Side-chain swaps in an antibody against a TonB-dependent receptor

The target is a TonB-dependent receptor from Cytophagales, possibly just one domain of it: MKKQFLFTLFFAFFFAAMSQIQAQSRTVSGTVKDYEGKALQGITVQIKGTTMGAGTNANGGFKMKAGIGVLLVFSKKGFITEEVAIGNKTQIDVTMYPDTRKGKRKRKKAMKKKK

The starting antibody Fv, numbered sequentially along each chain, is: VH: QVQLQESGPGLVKPSETLSLTCTVSGGSVSDIFYGWGWIRQPPGKGLEWIGSIYKLGGIYYNPSLKSRVTISVDTSKNQFSLKMNSMTAADTAVYYCARQEVYIDDENPNFLHYYFDYWGQGTLVTVSS VL: QSALTQPPSVSGAPGQRVAISCTGSSANIGEGGVIHWYQQLPRTAPKLLIYGKDKRASGVPDRFSGSQSGTSASLVITGLQPEDEADYFCQSFDPSLSAFVFGTGTKVTVL

Predicted starting complex, target first:
């Protein structure tokens, strides 16, 4: 009984601490464009495992609080979902690809050219 | 067109557990673009959010009810469910399931704003001895 | 208590204009909050009416309009019709409560 109580209390404290770290994180921002360079409005940018996030405006820009080590999920109907791990950089620029045969092919080619 | 249908008992005794299921057709409970929520309405009164489940975001409960509520998903049946323990007469209400969609405010896109775009027809649950 | 306050009732004659207020605080409507509206006809489920402050859901007539400023939102019905007699609820997310909140509800009566 005491071991289960201590384990449960430690686990609850750990979750609360991690949630507060994410809530008090720095501001990240960036732009989302398609593979032709067109700004993408209405993209959902969400911290994975939470309901916290932001959308992209008419210029494809977004701004939100996120800490180092979280995954940002970029999604919109008709586009391939992109996940970006947050490191030290606070400016995050993302290219998204239509969820079509052509878009998938363009995305695969772009991933090979990275570097 | 997505459709939602609640099912479960209409009568529950005090202290018992309520179990309700929402069957979704015309869409998938696993779709990353939507949330799936439970809302209740005591007779002649307003609406109270109970909780919601999101594929990417997880499960969230109204803090006023959190200690008694569990929401789960059965992807094979395309259903999501509500379990509420320790029912009392104050829990007598019409229970609705609903889909949630996100609104993005282009001028101030700092938050995801969910709204309830499709509702089931509701099921009355009476708690009586 | 609900974090979003609405008048209990409003009334108007057919063809008139009625307005329903939804009053919150800086914590829910203030900086960045968004109000949605639902219509509940007698003995039916709520139905989405207005989302994202001012956008009509599919099939909603032009006589319904929404607006939001400061800590308040408003639903306006022009050209009031008998079928508009219903309960109306606003809704937002309240970060201080960590909950989706619905307004106290307004019964519209057509005279």
């Amino acid at each position: 009984m005491k071991k289960q109580f201590l384990f449960t209390l430690f686990f609850a404290f750990f979750f609360a601490a991690m949630s507060q770290i994410q809530a008090q994180s720095r501001t990240v921002s960036g732009t989302v464009k398609d593979y032709e360079g067109k700004a993408l409005q209405g993209i959902t940018v969400q911290i994975k495992g939470t309901t916290m996030g932001a959308g992209t405006n008419a210029n494809g820009g977004f701004k939100m609080k996120a800490g180092i080590g979280v995954l940002l999920v970029f999604s919109k109907k008709g586009f391939i979902t992109e996940e970006v791990a947050i490191g030290n950089k606070t400016q995050i620029d993302v290219t998204m690809y239509p969820d079509t045969r052509k878009g998938k092919r363009k995305r695969k080619k772009a991933m090979k050219k990275k570097k | 067109q997505v459709q939602l249908q609640e099912s479960g008992p209409g009568l529950v005794k005090p202290s018992e557990t309520l179990s309700l299921t929402c069957t979704v057709s015309g869409g998938s409970v696993s779709d990353i673009f939507y949330g799936w929520g439970w809302i209740r309405q005591p007779p002649g009164k307003g609406l109270e959010w109970i909780g919601s489940i999101y594929k990417l975001g997880g499960i969230y409960y109204n803090p006023s009810l959190k200690s008694r509520v569990t929401i789960s998903v059965d992807t094979s049946k395309n259903q999501f469910s509500l379990k509420m323990n320790s029912m009392t007469a104050a829990d007598t209400a019409v229970y609705y399931c609903a889909r949630q969609e996100v609104y993005i405010d282009d001028e101030n896109p700092n938050f995801l704003h969910y709204y309830f775009d499709y509702w089931g027809q509701g099921t009355l649950v009476t708690v009586s001895s | 208590q609900s974090a979003l306050t609405q008048p209990p009732s409003v009334s108007g004659a057919p063809g008139q204009r009625v307005a329903i207020s939804c009053t919150g605080s800086s914590a829910n409507i203030g900086e960045g909050g968004v109000i949605h509206w639902y219509q509940q006809l007698p003995r039916t489920a709520p139905k989405l009416l207005i989302y994202g402050k001012d956008k009509r859901a599919s099939g909603v007539p032009d006589r319904f309009s929404g607006s939001q400023s400061g800590t308040s939102a408003s639903l306006v019905i022009t050209g009031l019709q008998p079928e508009d007699e219903a309960d109306y609820f606003c809704q937002s997310f309240d970060p201080s409560l960590s909950a989706f909140v619905f307004g106290t509800g307004t019964k519209v009566t057509v005279l």

All structures and binding changes here come from a computational model scoring predicted interfaces, not from measurements.

Heavy-chain F33L + D106L is predicted to bind far more weakly than the starting design, our first incumbent. F33 in CDR-H1 rests against target S75, K76 and K77, while D106 in CDR-H3 hydrogen-bonds to target Q41. The leucines remove both a flat ring and a polar partner. The model cannot place this variant reliably, so neither swap can be singled out.

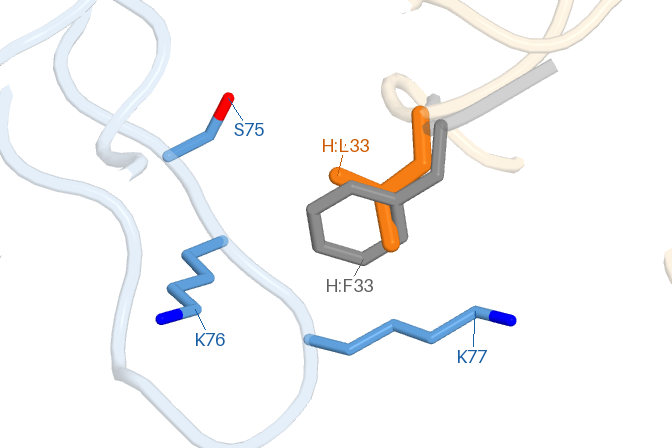
Heavy-chain F33L beside target S75, K76 and K77, with the old side chain gray, the new one orange and target residues blue. Only one of the repeated predictions is pictured each time, with dashes for its possible hydrogen bonds; the text goes by what most predictions agree on, which may be fewer bonds.

Heavy-chain I104V comes out behind in the prediction. Isoleucine in this CDR-H3 position lies across target G42 and G55, where the lack of side chains leaves backbone exposed. Valine, a carbon shorter, meets A54 and G55 instead. The antibody shifts, gaining contacts along target T51 to G53 but losing the heavy-chain D106 bond to Q41. Reaching G42 may help hold the loop in place.

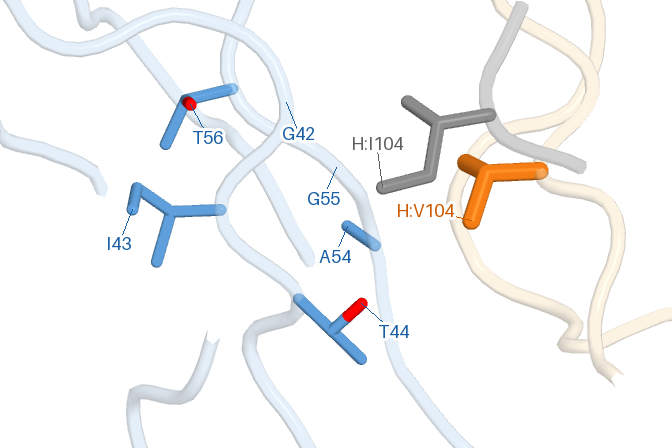
Heavy-chain I104V with target G42, I43, T44, A54, G55 and T56.

Heavy-chain Y34F + P109K is far inferior by the score. Y34 in CDR-H1 leans on target K77 and hydrogen-bonds to it, but phenylalanine, lacking the hydroxyl, only grazes it. P109 in CDR-H3 sits against target G55 and shares a backbone hydrogen bond with it. Lysine keeps neither contact, and the complex rearranges. Either loss could be responsible.

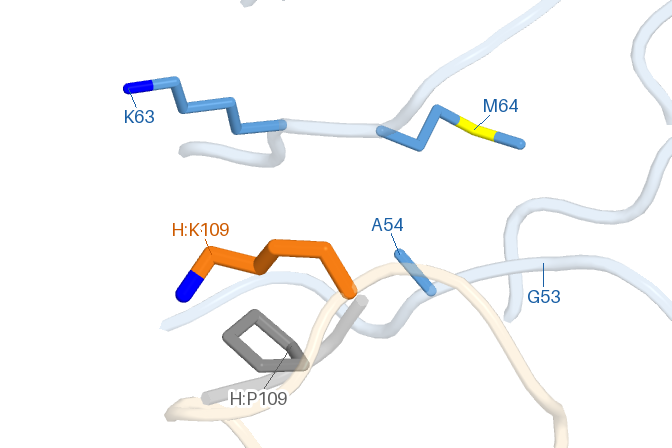
Heavy-chain P109K near target G53, A54, K63 and M64, with the old binder laid onto the new pose.

The prediction puts heavy-chain Y34Q + I104Q a long way behind. Flexible amides replace the ring against target K77 and the hydrocarbon over target G42 and G55. Lost nonpolar surface is a plausible cause, but no trustworthy structure emerges to check it against.

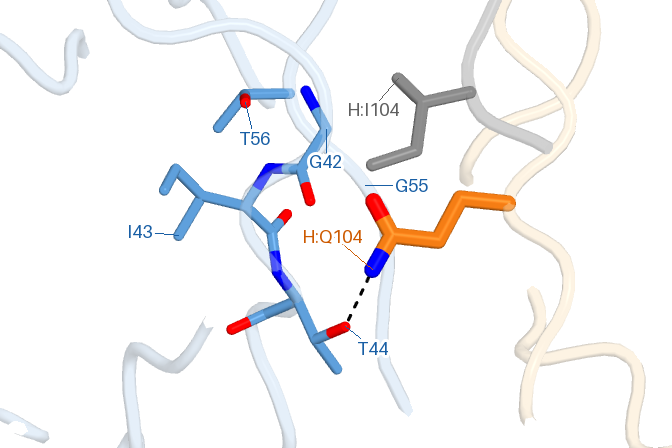
Heavy-chain I104Q with target G42, I43, T44, G55 and T56.

Heavy-chain F33H + light-chain E31D is predicted to boost binding and becomes the incumbent. Histidine keeps a flat ring against target K76 and K77 and, though it leaves S75, adds a hydrogen bond to the K77 backbone that phenylalanine's ring cannot make. Light-chain position 31, in CDR-L1, has no lasting target contact either way. Histidine is the likelier contributor, although the swaps are not separated.

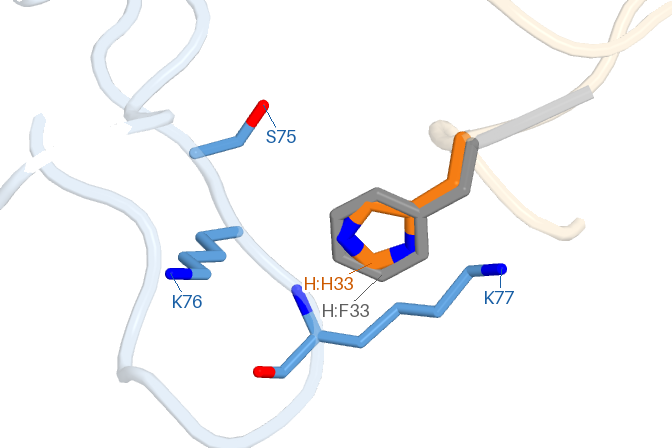
Heavy-chain F33H with target S75, K76 and K77.

With heavy-chain Y34R + P109L, predicted binding is much weaker. Arginine makes no stable contact, perhaps because its charge matches that of target K77, and leucine loses proline's backbone bond to target G55. Nearby, heavy-chain H33 stops pressing on K77, and heavy-chain E101 loses its salt bridge to the same lysine. The disruption spreads beyond the swapped positions.

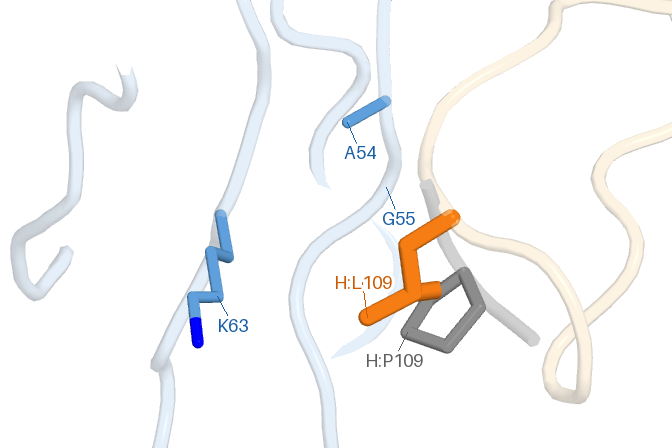
Heavy-chain P109L with target A54, G55 and K63.

Heavy-chain H33N + L56G falls far behind in the prediction. Asparagine is polar like histidine but has no ring, and it only brushes target S75 to K77. L56 in CDR-H2 touches target Q46 and V73 and bonds backbone to backbone with G49. Glycine gives up all of this, including the backbone bond, which suggests that the side chain helps position the loop.

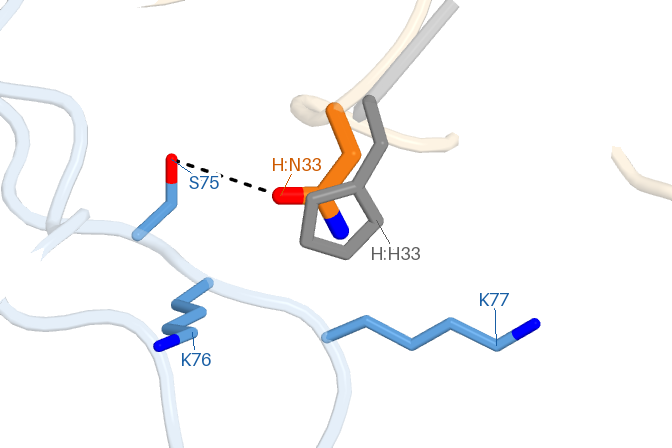
Heavy-chain H33N with target S75, K76 and K77.

By the score, heavy-chain I32V + D106S is inferior to the incumbent. I32 in CDR-H1 rests on target T81, which valine hardly reaches. D106 only skims target Q41 in this incumbent, and serine has no consistent contact at all. Both swaps shorten a side chain, and the lost reach probably explains the drop.

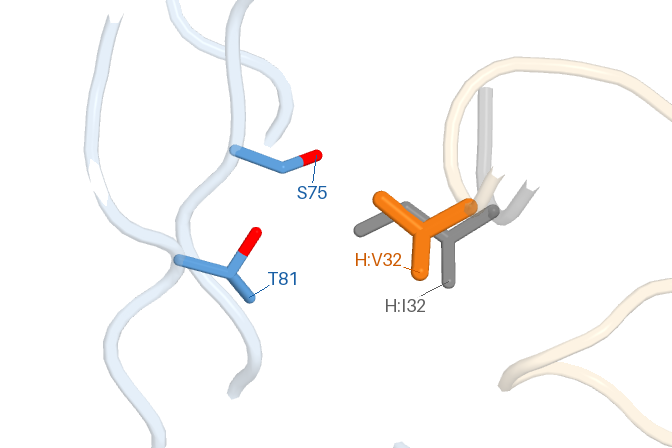
Heavy-chain I32V with target S75 and T81.

Light-chain V34I + A99V is predicted to bind more tightly, and both swaps are carried forward. Neither position, in CDR-L1 and CDR-L3 respectively, holds a contact with the target before or after. Elsewhere, light-chain S98 gains a hydrogen bond to target T51, and heavy-chain F111 settles against target M52. The extra bulk may help by nudging neighboring residues into place.

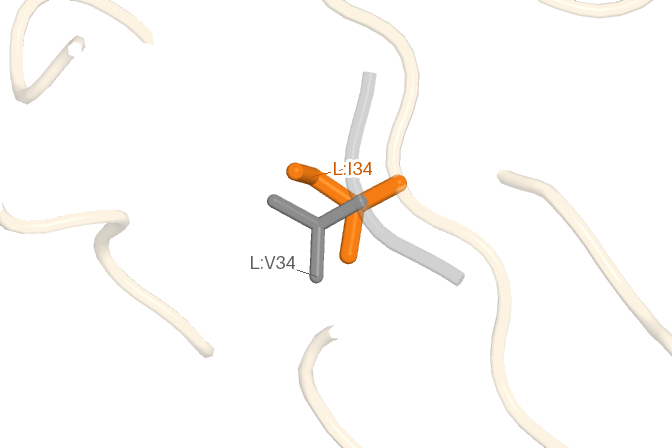
Light-chain V34I, with no target residue close enough to be drawn.

Heavy-chain E101W + L112Y is predicted to diminish binding sharply. Both sit in CDR-H3, where E101 pairs with target K77 and L112 covers a patch formed by target T44, Q46, M52, G53 and A54. Large aromatic rings may crowd these sites, but the model finds no dependable arrangement, so the cause stays open.

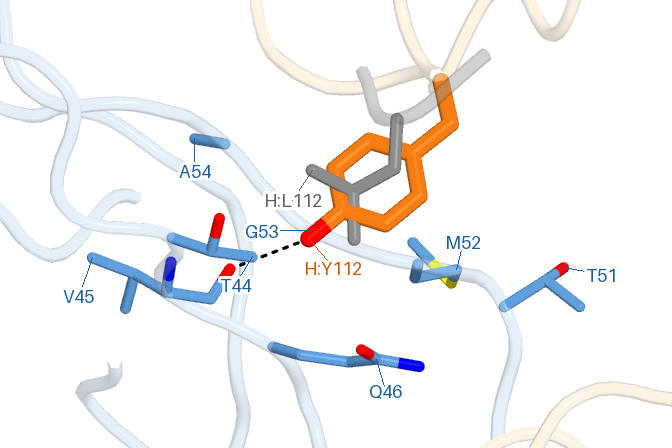
Heavy-chain L112Y with target T44, V45, Q46, T51, M52, G53 and A54.

Heavy-chain N110Q + L112V also scores as far inferior. Position 110 in CDR-H3 stays in faint contact with target G53, A54 and K63. Valine at 112 keeps G53 and A54 but falls short of T44, Q46 and M52. That shrinking footprint is the likelier cause, suggesting that leucine's length suits the patch.

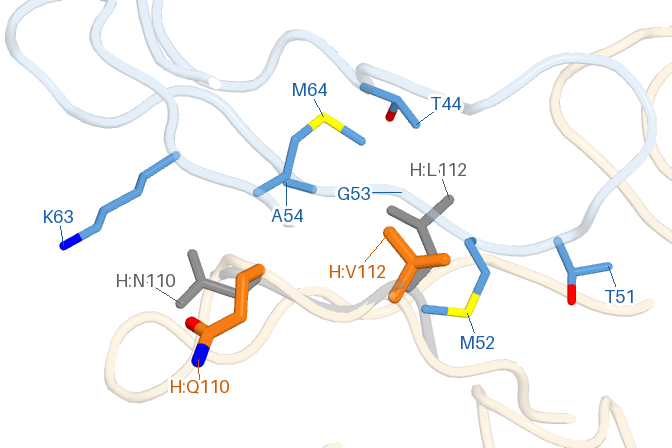
Heavy-chain N110Q + L112V with target T44, T51, M52, G53, A54, K63 and M64.

Heavy-chain Q100I comes out ahead in the prediction and takes over as the incumbent. Neither residue at this CDR-H3 base position engages the target. Yet heavy-chain Y60 gains a hydrogen bond to the target T51 backbone, and heavy-chain I104 and P109 close onto target G42 and G55. In exchange, heavy-chain F111 lets go of target M52 and G53, and heavy-chain L56 of target Q46. The branched, nonpolar residue may seat the loop differently.

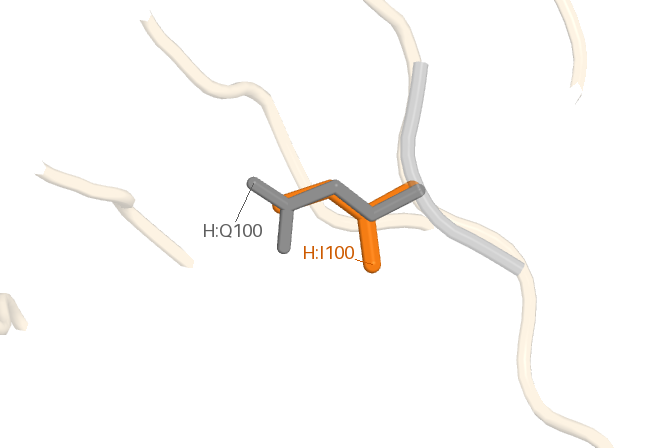
Heavy-chain Q100I, with no target residue close enough to be drawn.

Heavy-chain G57T is predicted to bind more weakly. This CDR-H2 glycine lies lightly along target Q46 and G49 to T51. Threonine presses on T50 and T51, and light-chain F93 also reaches T51, but heavy-chain Y60 loses its bond to the T51 backbone. Despite the added contact, this spot may leave too little room for a side chain.

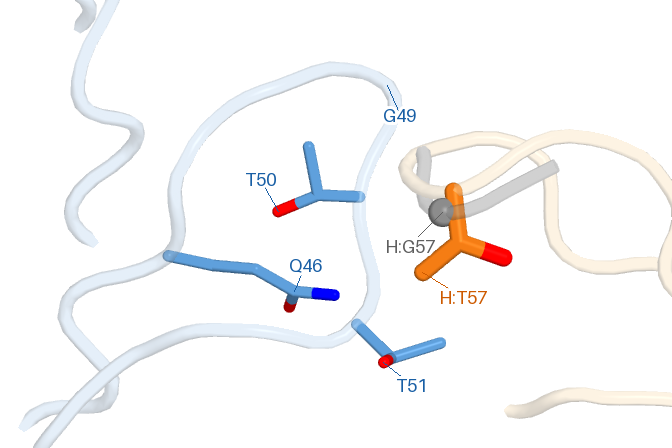
Heavy-chain G57T with target Q46, G49, T50 and T51.

For heavy-chain G57H + I104Y, the score is far inferior. Histidine hydrogen-bonds to target Q46 and the T50 backbone, and tyrosine to the backbone of target G42 and T56. Meanwhile, heavy-chain Y60 loses its bond to target T51, and heavy-chain P109 no longer rests on target G55. Crowding may outweigh the new bonds, though the contacts alone do not explain so large a drop.

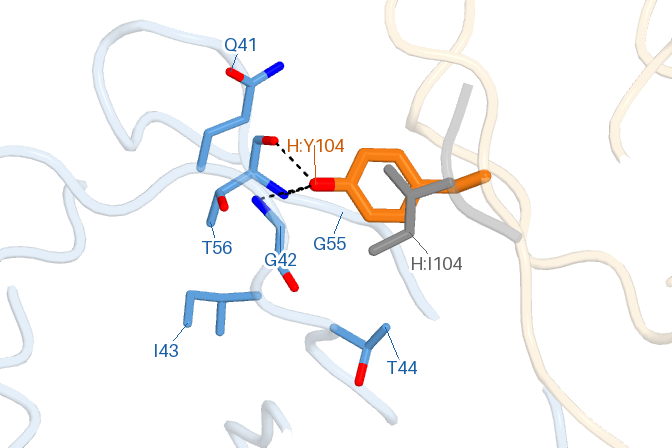
Heavy-chain I104Y with target Q41, G42, I43, T44, G55 and T56.

Heavy-chain E101D + I104H is about level in the prediction, and the incumbent stays. The shorter aspartate drops the salt bridge to target K77. Histidine retains target G42 and G55, extends over I43 and T44, and hydrogen-bonds to T44. The same Y60 and P109 contacts go missing as in the previous variant, while heavy-chain F111 returns to target M52 and G53. Gains and losses may cancel, or each may be minor.

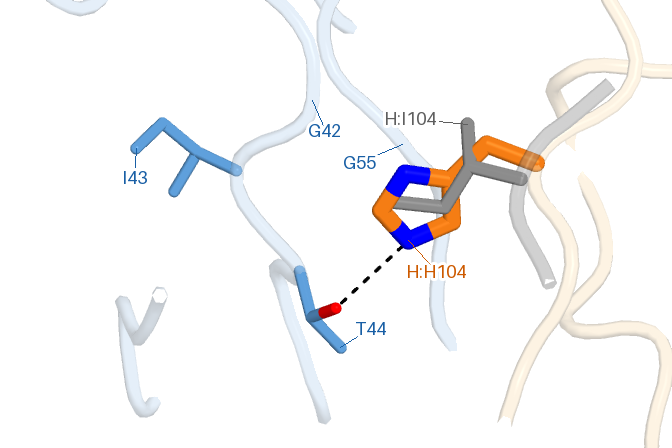
Heavy-chain I104H with target G42, I43, T44 and G55.

Heavy-chain E101R leaves predicted binding essentially unchanged and is not kept. Reversing the charge removes the salt bridge, and arginine finds no partner on the target. However, heavy-chain D31 now pairs with target K77, so a second acidic residue may be covering for the first.

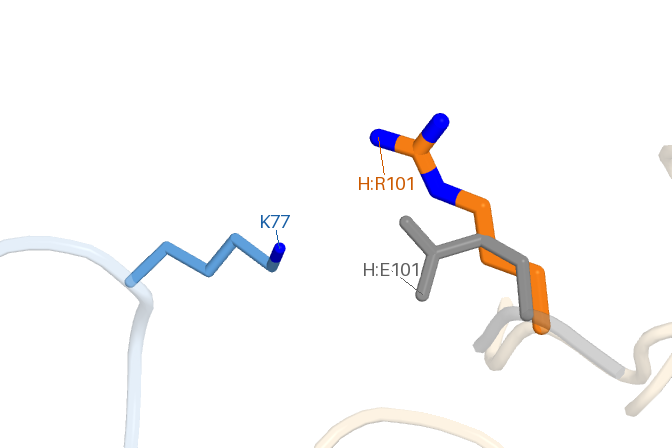
Heavy-chain E101R with target K77.

The best design overall combines heavy-chain F33H + Q100I with light-chain E31D + V34I + A99V. It is predicted to bind far more tightly than the start, through a confidently modelled interface: VH: QVQLQESGPGLVKPSETLSLTCTVSGGSVSDIHYGWGWIRQPPGKGLEWIGSIYKLGGIYYNPSLKSRVTISVDTSKNQFSLKMNSMTAADTAVYYCARIEVYIDDENPNFLHYYFDYWGQGTLVTVSS VL: QSALTQPPSVSGAPGQRVAISCTGSSANIGDGGIIHWYQQLPRTAPKLLIYGKDKRASGVPDRFSGSQSGTSASLVITGLQPEDEADYFCQSFDPSLSVFVFGTGTKVTVL

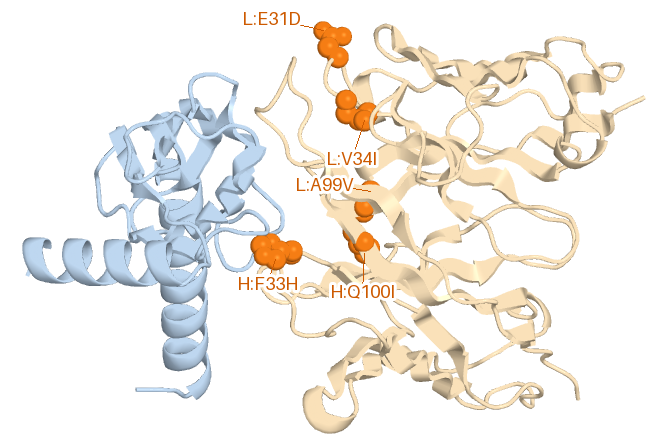
The whole final complex, with the target pale blue, the binder pale orange and side chains that differ from the start as orange spheres.

Around target K76 and K77, the predictions favor rings that can hydrogen-bond, heavy-chain H33 and Y34, with heavy-chain I32 reaching target T81. An acid pairs with K77, but it need not be heavy-chain E101. Along target G49 to T51 and at V73, they favor heavy-chain L56 beside a bare G57, with heavy-chain Y54, Y60 and Y114 and light-chain S98 gathered around T51.

Over the target strands at G42 to Q46 and G53 to G55, the predictions favor heavy-chain I104, P109 and L112, nonpolar side chains that fit against exposed backbone and small residues, with heavy-chain D106 bonding to target Q41. Histidine at 104 also looks tolerable. Many of these preferences rest on paired swaps and are therefore tentative.

The model argues against shortening those nonpolar contacts, removing the CDR-H1 rings, replacing P109 or adding bulk at heavy-chain 57, even when new hydrogen bonds appear. It also rewards branched, nonpolar residues that support the loops without touching the target, most clearly heavy-chain I100.